# Side-chain chemistry of a minibinder at the edge of a response regulatory domain

An exposed β-strand edge poses a double problem for a binder: its backbone offers hydrogen bonds that demand precise geometry, while the side chains around it mix hydrocarbon, aromatic and charged surfaces. Such a site, flanked by helices and loops, was examined on a response regulatory domain-containing protein from Pseudomonadota.

Target sequence: MSSLKAELSFNFANASVVMIDASPIFIEVLTGILSGCGFRKMFRCMDLRAGTDIVKTHSVDLVFLDPYCFGDSAYNFVSWMRTERRGQNSAAPVIILTAYTYVRLITAARQCGADYVVAKPFSTQGLLERILYVAESEGRRGELIAPPEVVSSTGSGVEMF

Starting binder, 63 residues: EEEISLKKLGGDEIKSFYLSKQKDSDRYNLKIVYVDGGTLHVDNLSEEEKEELVEAFEEALSQ

In silico complex, binder last:
């Protein structure tokens, strides 16, 4: 992680990421990028059913989804996730990854409740910058990734009121 | 490949958009602000994608 801006240190090791993409080659590329960022819990899904099964059975902190091979079913998956009453994942950030960004995709992404769109091909640095923005924004909502290196007290944990 | 009119969808929901060019790149980032206060961030657009989207949004907003 030494090659990127390290002004803020985020610890992604406990964050769970779901990758949904029909391309095994792209999943391998994305896995490498995320591993380099410090993610350790990655679910590599080559279809929406696999992604659905993970979301039903695990807590998920971040979703990457390329809708290309799934048509409108991809957007229905996101809508379902947003409304899943018994799941803990309804607010998980969703990043749409797309090889071509057109008006219909933008409309569908907004309507289904996706949070971000990133056009392919993207640089490692560009994707990392988006991930850091997401982590910072979700920190204000409280839950994606906590800052790991706290320079608060001397470490003894003394509390005075 | 049916053309979906951005004016109908975008113009009815979009309040504004903001475009920025990535440093040392021919790529663009777009932030869309909707009437209900929601946002969508669209990163790493090519020149062609940026031109198409901006033209559509400007047309929709000029209604």
């Amino acid at each position: 992680m030494s090659s990127l801006k390290a002004e803020l240190s985020f610890n992604f090791a406990n964050a769970s990421v779901v990758m949904i993409d029909a391309s095994p080659i792209f999943i391998e590329v994305l896995t490498g990028i995320l591993s380099g960022c410090g993610f350790r819990k990655m679910f590599r899904c080559m279809d929406l059913r696999a992604g659905t099964d993970i979301v039903k059975t695990h807590s998920v902190d971040l979703v990457f989804l390329d809708p290309y091979c799934f048509g409108d079913s991809a957007y229905n998956f996101v809508s379902w996730m947003r409304t899943e009453r018994r799941g803990q994942n309804s607010a998980a950030p969703v990043i749409i990854l797309t090889a071509y960004t057109y008006v219909r995709l933008i409309t569908a992404a907004r309507q289904c409740g996706a949070d971000y769109v990133v056009a392919k091909p993207f640089s490692t640095q560009g994707l990392l910058e988006r991930i850091l923005y997401v982590a910072e924004s979700e920190g204000r909502r409280g839950e994606l990734i906590a800052p790991p290196e706290v320079v608060s007290s001397t470490g003894s944990g003394v509390e005075m009121f | 490949e049916e053309e979906i009119s951005l004016k109908k969808l975008g113009g009815d929901e979009i309040k504004s958009f903001y475009l920025s060019k990535q440093k040392d790149s021919d790529r663009y980032n777009l932030k869309i602000v909707y009437v209900d206060g929601g946002t969508l961030h669209v990163d790493n657009l090519s020149e062609e994608e940026k031109e198409e989207l901006v033209e559509a949004f400007e047309e929709a907003l000029s209604q």

Nothing was measured; every structure was predicted, and every binding outcome was inferred from those predictions.

At the start, the binder's third strand paired with the target's strand at V117 and A119. The binder's helix lay against target residues Y100, T101, V103 and I106, while its Y34 and D36 met target R110. Each design was built on, and compared with, the best so far, termed the reference. All mutations were in the binder.

## 1. Y34F, D43S and L45Y

Owing to Y34F, D43S and L45Y, the modelled complex weakened greatly. In the reference, Y34 on the second strand rested on target R110; on the third, D43 formed a salt bridge with target R130 and L45 touched target T101. The mutations removed a hydroxyl, removed a charge and added bulk, respectively. No reliable pose emerged, so their effects could not be separated.

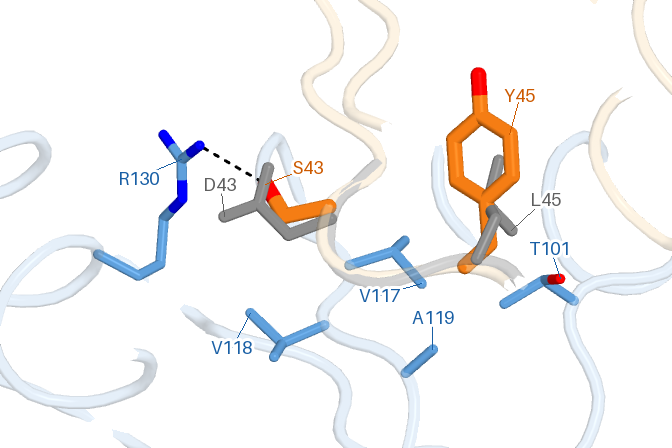
D43S and L45Y near target T101, V117, A119 and R130, with old side chains gray, new ones orange and target residues blue. Throughout, dashed lines are the polar contacts of just the one model drawn; the description keeps to bonds found in a majority of the models.

## 2. K8R, D12S and E13D

Carrying the loop mutations K8R, D12S and E13D, the binder was predicted to be stronger, and it became the reference. Positions 8 and 12 made no lasting target contact before or after. D13, however, formed a salt bridge with target R110 that E13 had not. The shorter acid may have placed its carboxylate better, although it was not tested alone.

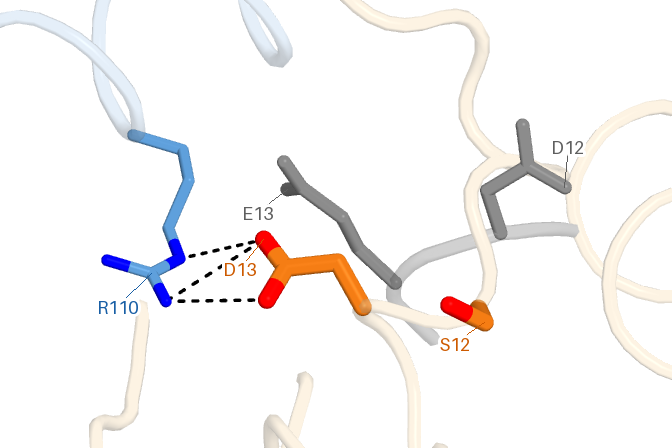
D12S and E13D with target R110.

## 3. D43Y and N44Y

The third-strand pair D43Y and N44Y was classified as affinity-reducing in the prediction. Y43 kept the backbone pairing and lay against target Y116, V118 and R130, but could not form the salt bridge. Y44 exchanged the asparagine's hydrogen bonds to the backbone of target A119 and P121 for one to G126. The pose shifted, suggesting that the rings fitted poorly where small polar groups had been.

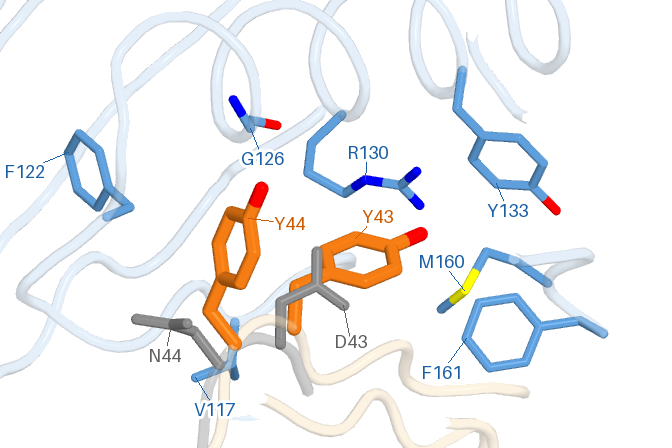
D43Y and N44Y among target V117, F122, G126, R130 and Y133.

## 4. L9E and L30I

The binder with L9E and L30I was computed to outbind the reference and replaced it. Loop residue L9 had touched target V103, whereas E9 had no persistent partner. Position 30, on the second strand, stayed clear of the target throughout. The contacts did not explain the gain.

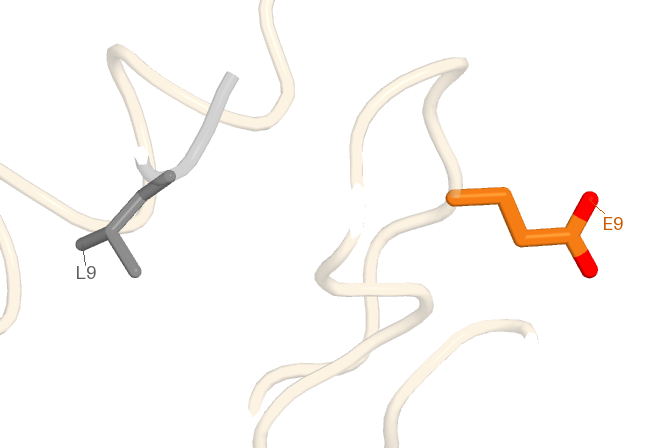
L9E, with the old binder laid onto the new pose and no target residue near enough to draw.

## 5. Y34H, L40I and N44D

Predicted affinity following Y34H, L40I and N44D turned out far lower. Y34 had contacted target R110, third-strand L40 had covered target D115, Y116 and V117, and N44 had hydrogen-bonded to the target backbone. Aspartate lacks asparagine's side-chain hydrogen-bond donor, a plausible liability, but without a dependable pose the altered ring and branching remained equally suspect.

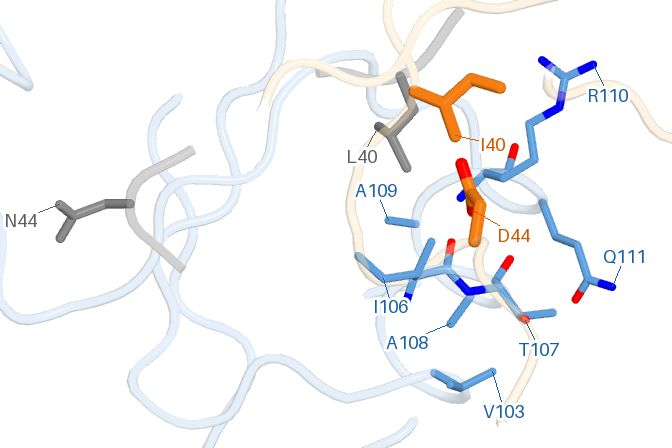
L40I and N44D laid onto the earlier pose, with target I106, T107 and R110.

## 6. Y34Q and D43L

For Y34Q and D43L, the computed verdict was unfavorable. Q34 stayed against target R110 and added a hydrogen bond to it. L43 kept the strand pairing but offered only nonpolar contact to target R130. The pose moved, and although binder I14, Q22 and I32 found new contacts, D36 lost its salt bridge to target R110. The additions apparently did not compensate for the lost ion pairs.

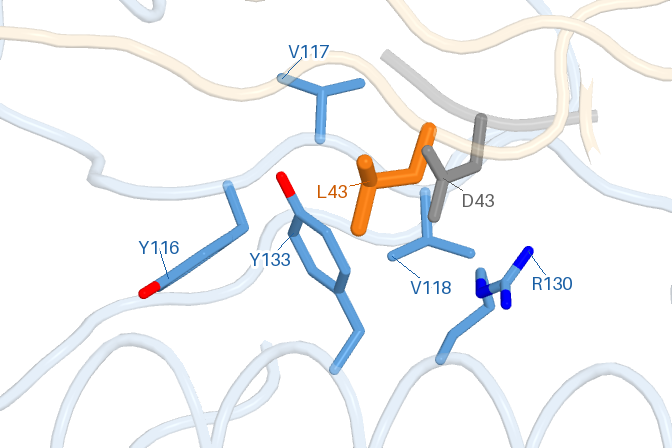
D43L beside target V118, R130 and Y133.

## 7. R27L and E49Y

With R27L and E49Y, the modelled complex remained about as stable as before. Loop position 27 lost a marginal contact with target P121. On the helix, E49 had only grazed the target, whereas Y49 lay against its Y100, T101 and Y102. Binder D13 regained its bridge to target R110, which had lapsed in the reference, but N44 lost its hold on target P121 and F122. Gains and losses may have cancelled.

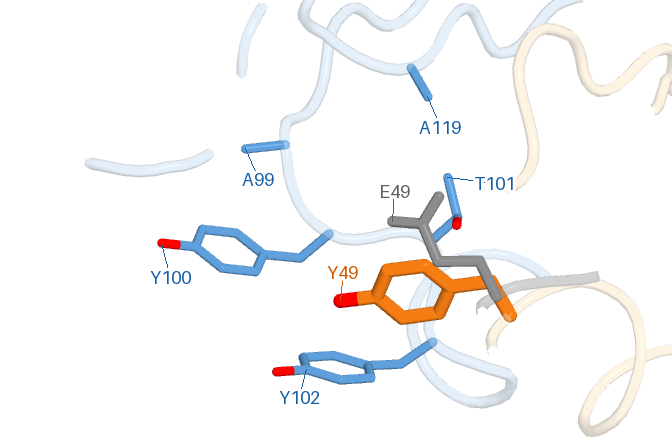
E49Y beside target Y100, T101 and Y102.

## 8. R27K, D43Q and E49A

Carrying R27K, D43Q and E49A, the binder was predicted to differ little from the reference. K27 had no regular partner, and A49 merely brushed target T101. Q43 gave up the salt bridge but preserved the backbone pairing and lay against target R130 and Y133. The charge at 43 therefore seemed dispensable here, perhaps because glutamine remained polar.

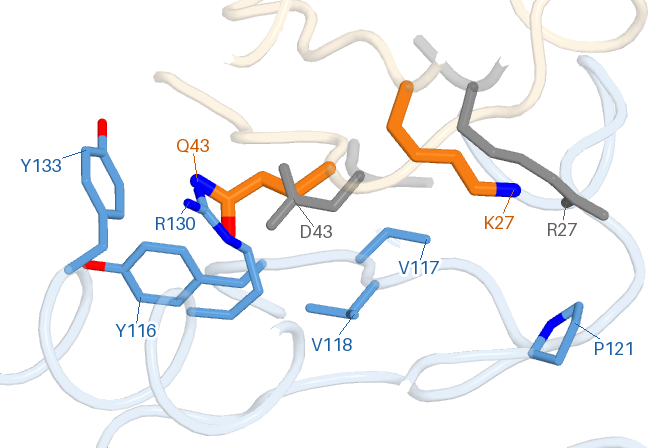
D43Q and R27K with target V117, P121, R130 and Y133.

## 9. D36E and F57A

D36E with F57A fell into the affinity-reducing class by computation. Lengthening the loop acid reduced its salt bridge with target R110 to a glancing contact. Removing the helix's F57 ring ended its packing against target I106. Either the lost ion pair or the lost hydrophobic cover could have been responsible.

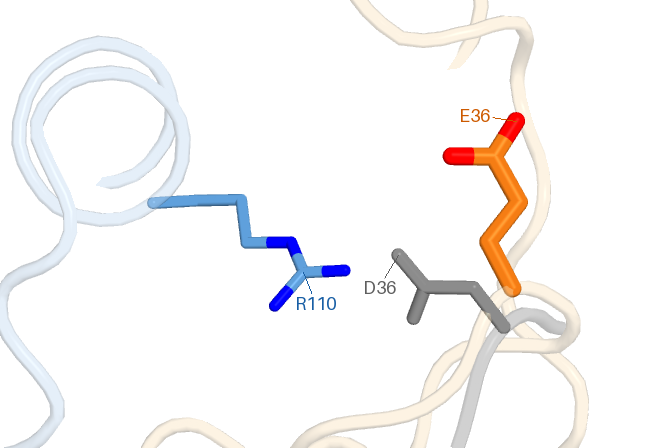
D36E with target R110.

## 10. G38K and E49R

The binder with G38K and E49R was expected to outperform the reference and took its place. Position 38, on the third strand, only skimmed target R110 as either residue. R49 settled against target Y102, while binder L53 lost contact with that ring. Arginine's flat, cationic head suits an aromatic partner, though a contribution from K38 could not be excluded.

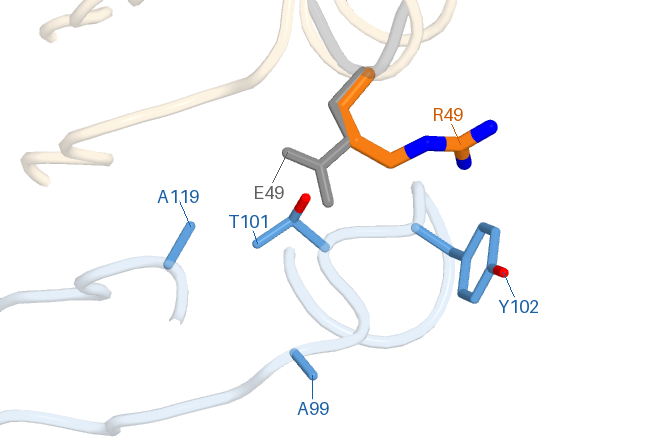
E49R near target T101 and Y102.

## 11. E9H, I32A and R49S

Computed affinity following E9H, I32A and R49S was essentially unchanged. E9 and second-strand I32 surrendered faint contacts with target Q111 and I106, respectively. S49 replaced the packing on target Y102 with a hydrogen bond to T101, and binder A56 closed on target V103. Arginine was evidently not the only workable residue at 49.

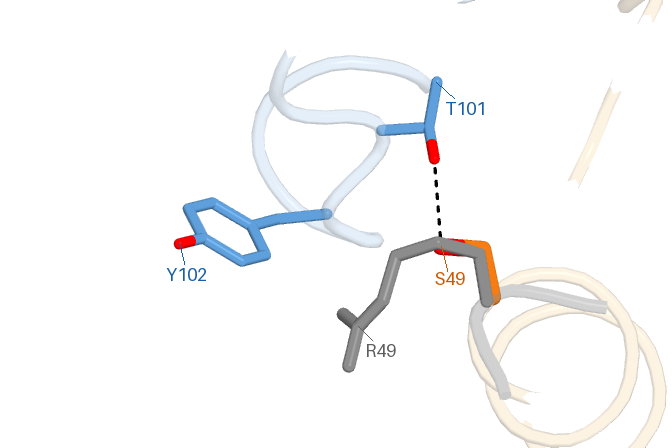
R49S with target T101 and Y102.

## 12. D13E and V42I

For D13E and V42I, the predicted verdict was neutral. Restoring glutamate removed the loop's salt bridge to target R110, while I42 on the third strand packed against target I106 and V117 just as valine had. The hydrophobic patch seemed to accept an extra carbon, and the D13 bridge appeared inessential unless isoleucine offset its loss.

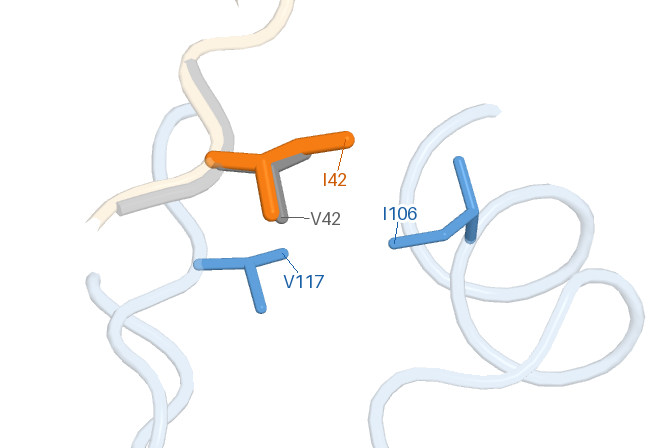
V42I against target I106 and V117.

## 13. D36K, D43P and N44I

Owing to D36K, D43P and N44I, the predicted complex weakened severely. No credible pose was found, but each change opposed an existing interaction. K36 put a positive charge where aspartate had paired with target R110. P43 lacked the backbone NH used in strand pairing, and I44 could not supply asparagine's side-chain hydrogen bonds.

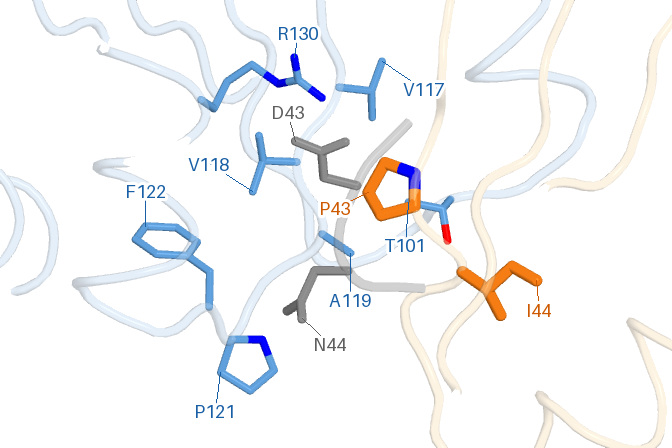
D43P and N44I laid onto the earlier pose, with target V117, A119, P121 and R130.

## 14. V42S, L45E and A56V

Carrying V42S, L45E and A56V, the binder was predicted to be much weaker. S42 scarcely reached target I106 and V117, which valine had covered. E45 added a hydrogen bond to target T101, and V56 on the helix packed against target V103. These gains probably could not repay the placement of polar groups at formerly hydrophobic positions.

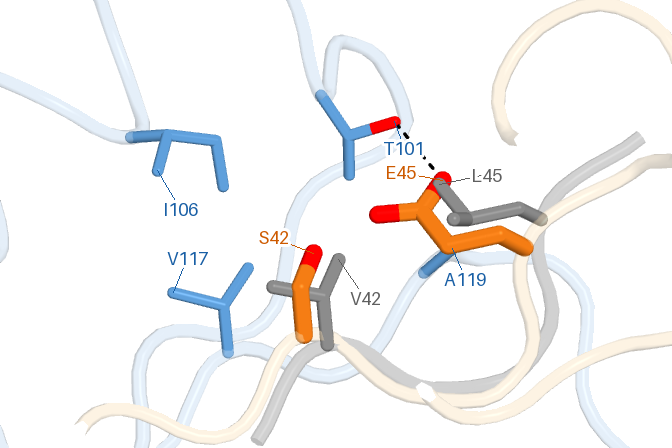
L45E and V42S with target T101, I106 and V117.

## 15. Y34F and L45D

Y34F with L45D was classified, in the model, as strongly affinity-reducing. The ring that had met target R110 lost its hydroxyl, and a short acid replaced the leucine against target T101. No trustworthy pose resulted. Desolvating that carboxylate could have been costly, but Y34F also occurred in design 1 and might have contributed to both losses.

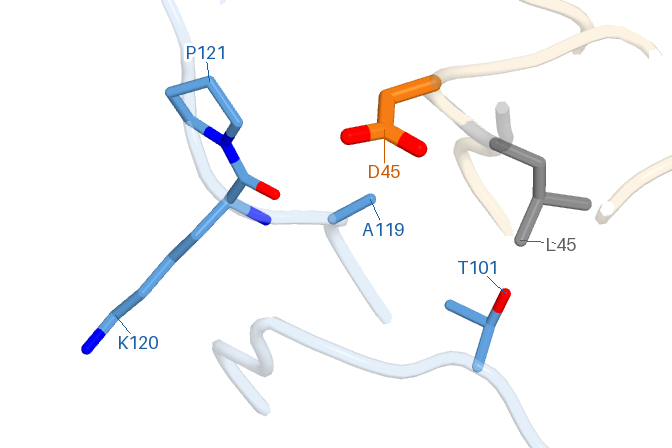
L45D near target T101, A119, K120 and P121.

## 16. D43I and E52I

The binder with D43I and E52I was computed to underperform the reference. I43 retained the backbone hydrogen bonds and touched target V118 and R130, without a salt bridge. On the helix, I52 lost the glutamate's slight contact with target Y102. The pose shifted, as it had with tyrosine and leucine at 43, again suggesting that a hydrophobic group suited this position poorly.

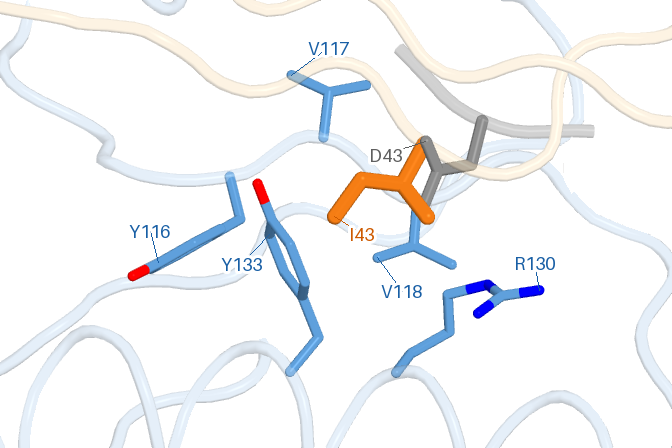
D43I beside target V118, R130 and Y133.

## What the target asks of a binder

Design 10 was the best overall, carrying K8R, L9E, D12S, E13D, L30I, G38K and E49R. Its interface was confidently modelled, and its predicted binding was far better than that of the start.

Final sequence: EEEISLKREGGSDIKSFYLSKQKDSDRYNIKIVYVDGKTLHVDNLSEERKEELVEAFEEALSQ

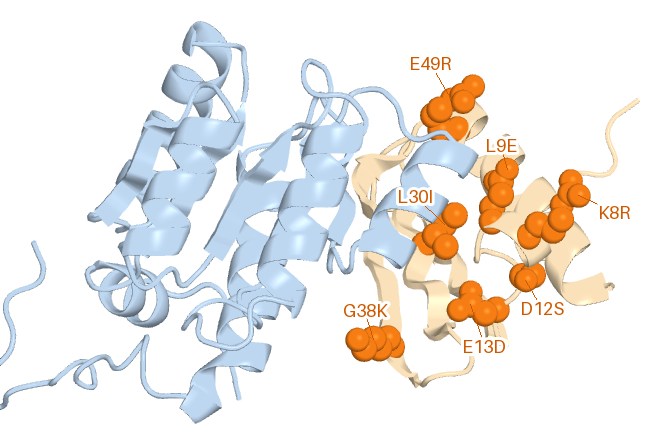
The final complex, with the target pale blue, the binder pale orange and the side chains that differ from the start as orange spheres.

The predictions favored keeping binder residues 40–45 intact and adjusting their surroundings, although no mutation was tested alone. The backbones of H41 and D43 paired with target D115, V117 and A119. Position 43 favored aspartate beside target R130 and tolerated glutamine, while asparagine at 44 supplied hydrogen bonds to the target backbone. Hydrophobic side chains suited the rest: leucine at 40 against target Y116, valine or isoleucine at 42 against I106 and V117, leucine at 45 against T101, and leucine at 53 against V103 and I106.

Around target R110, the models favored binder Y34 and D36, with D13 a less essential partner. Binder position 49 was permissive, with arginine against target Y102 in the best design. The predictions argued against proline or bulky hydrophobic residues at 43, serine at 42, acids at 45, and replacing Y34, D36 or N44.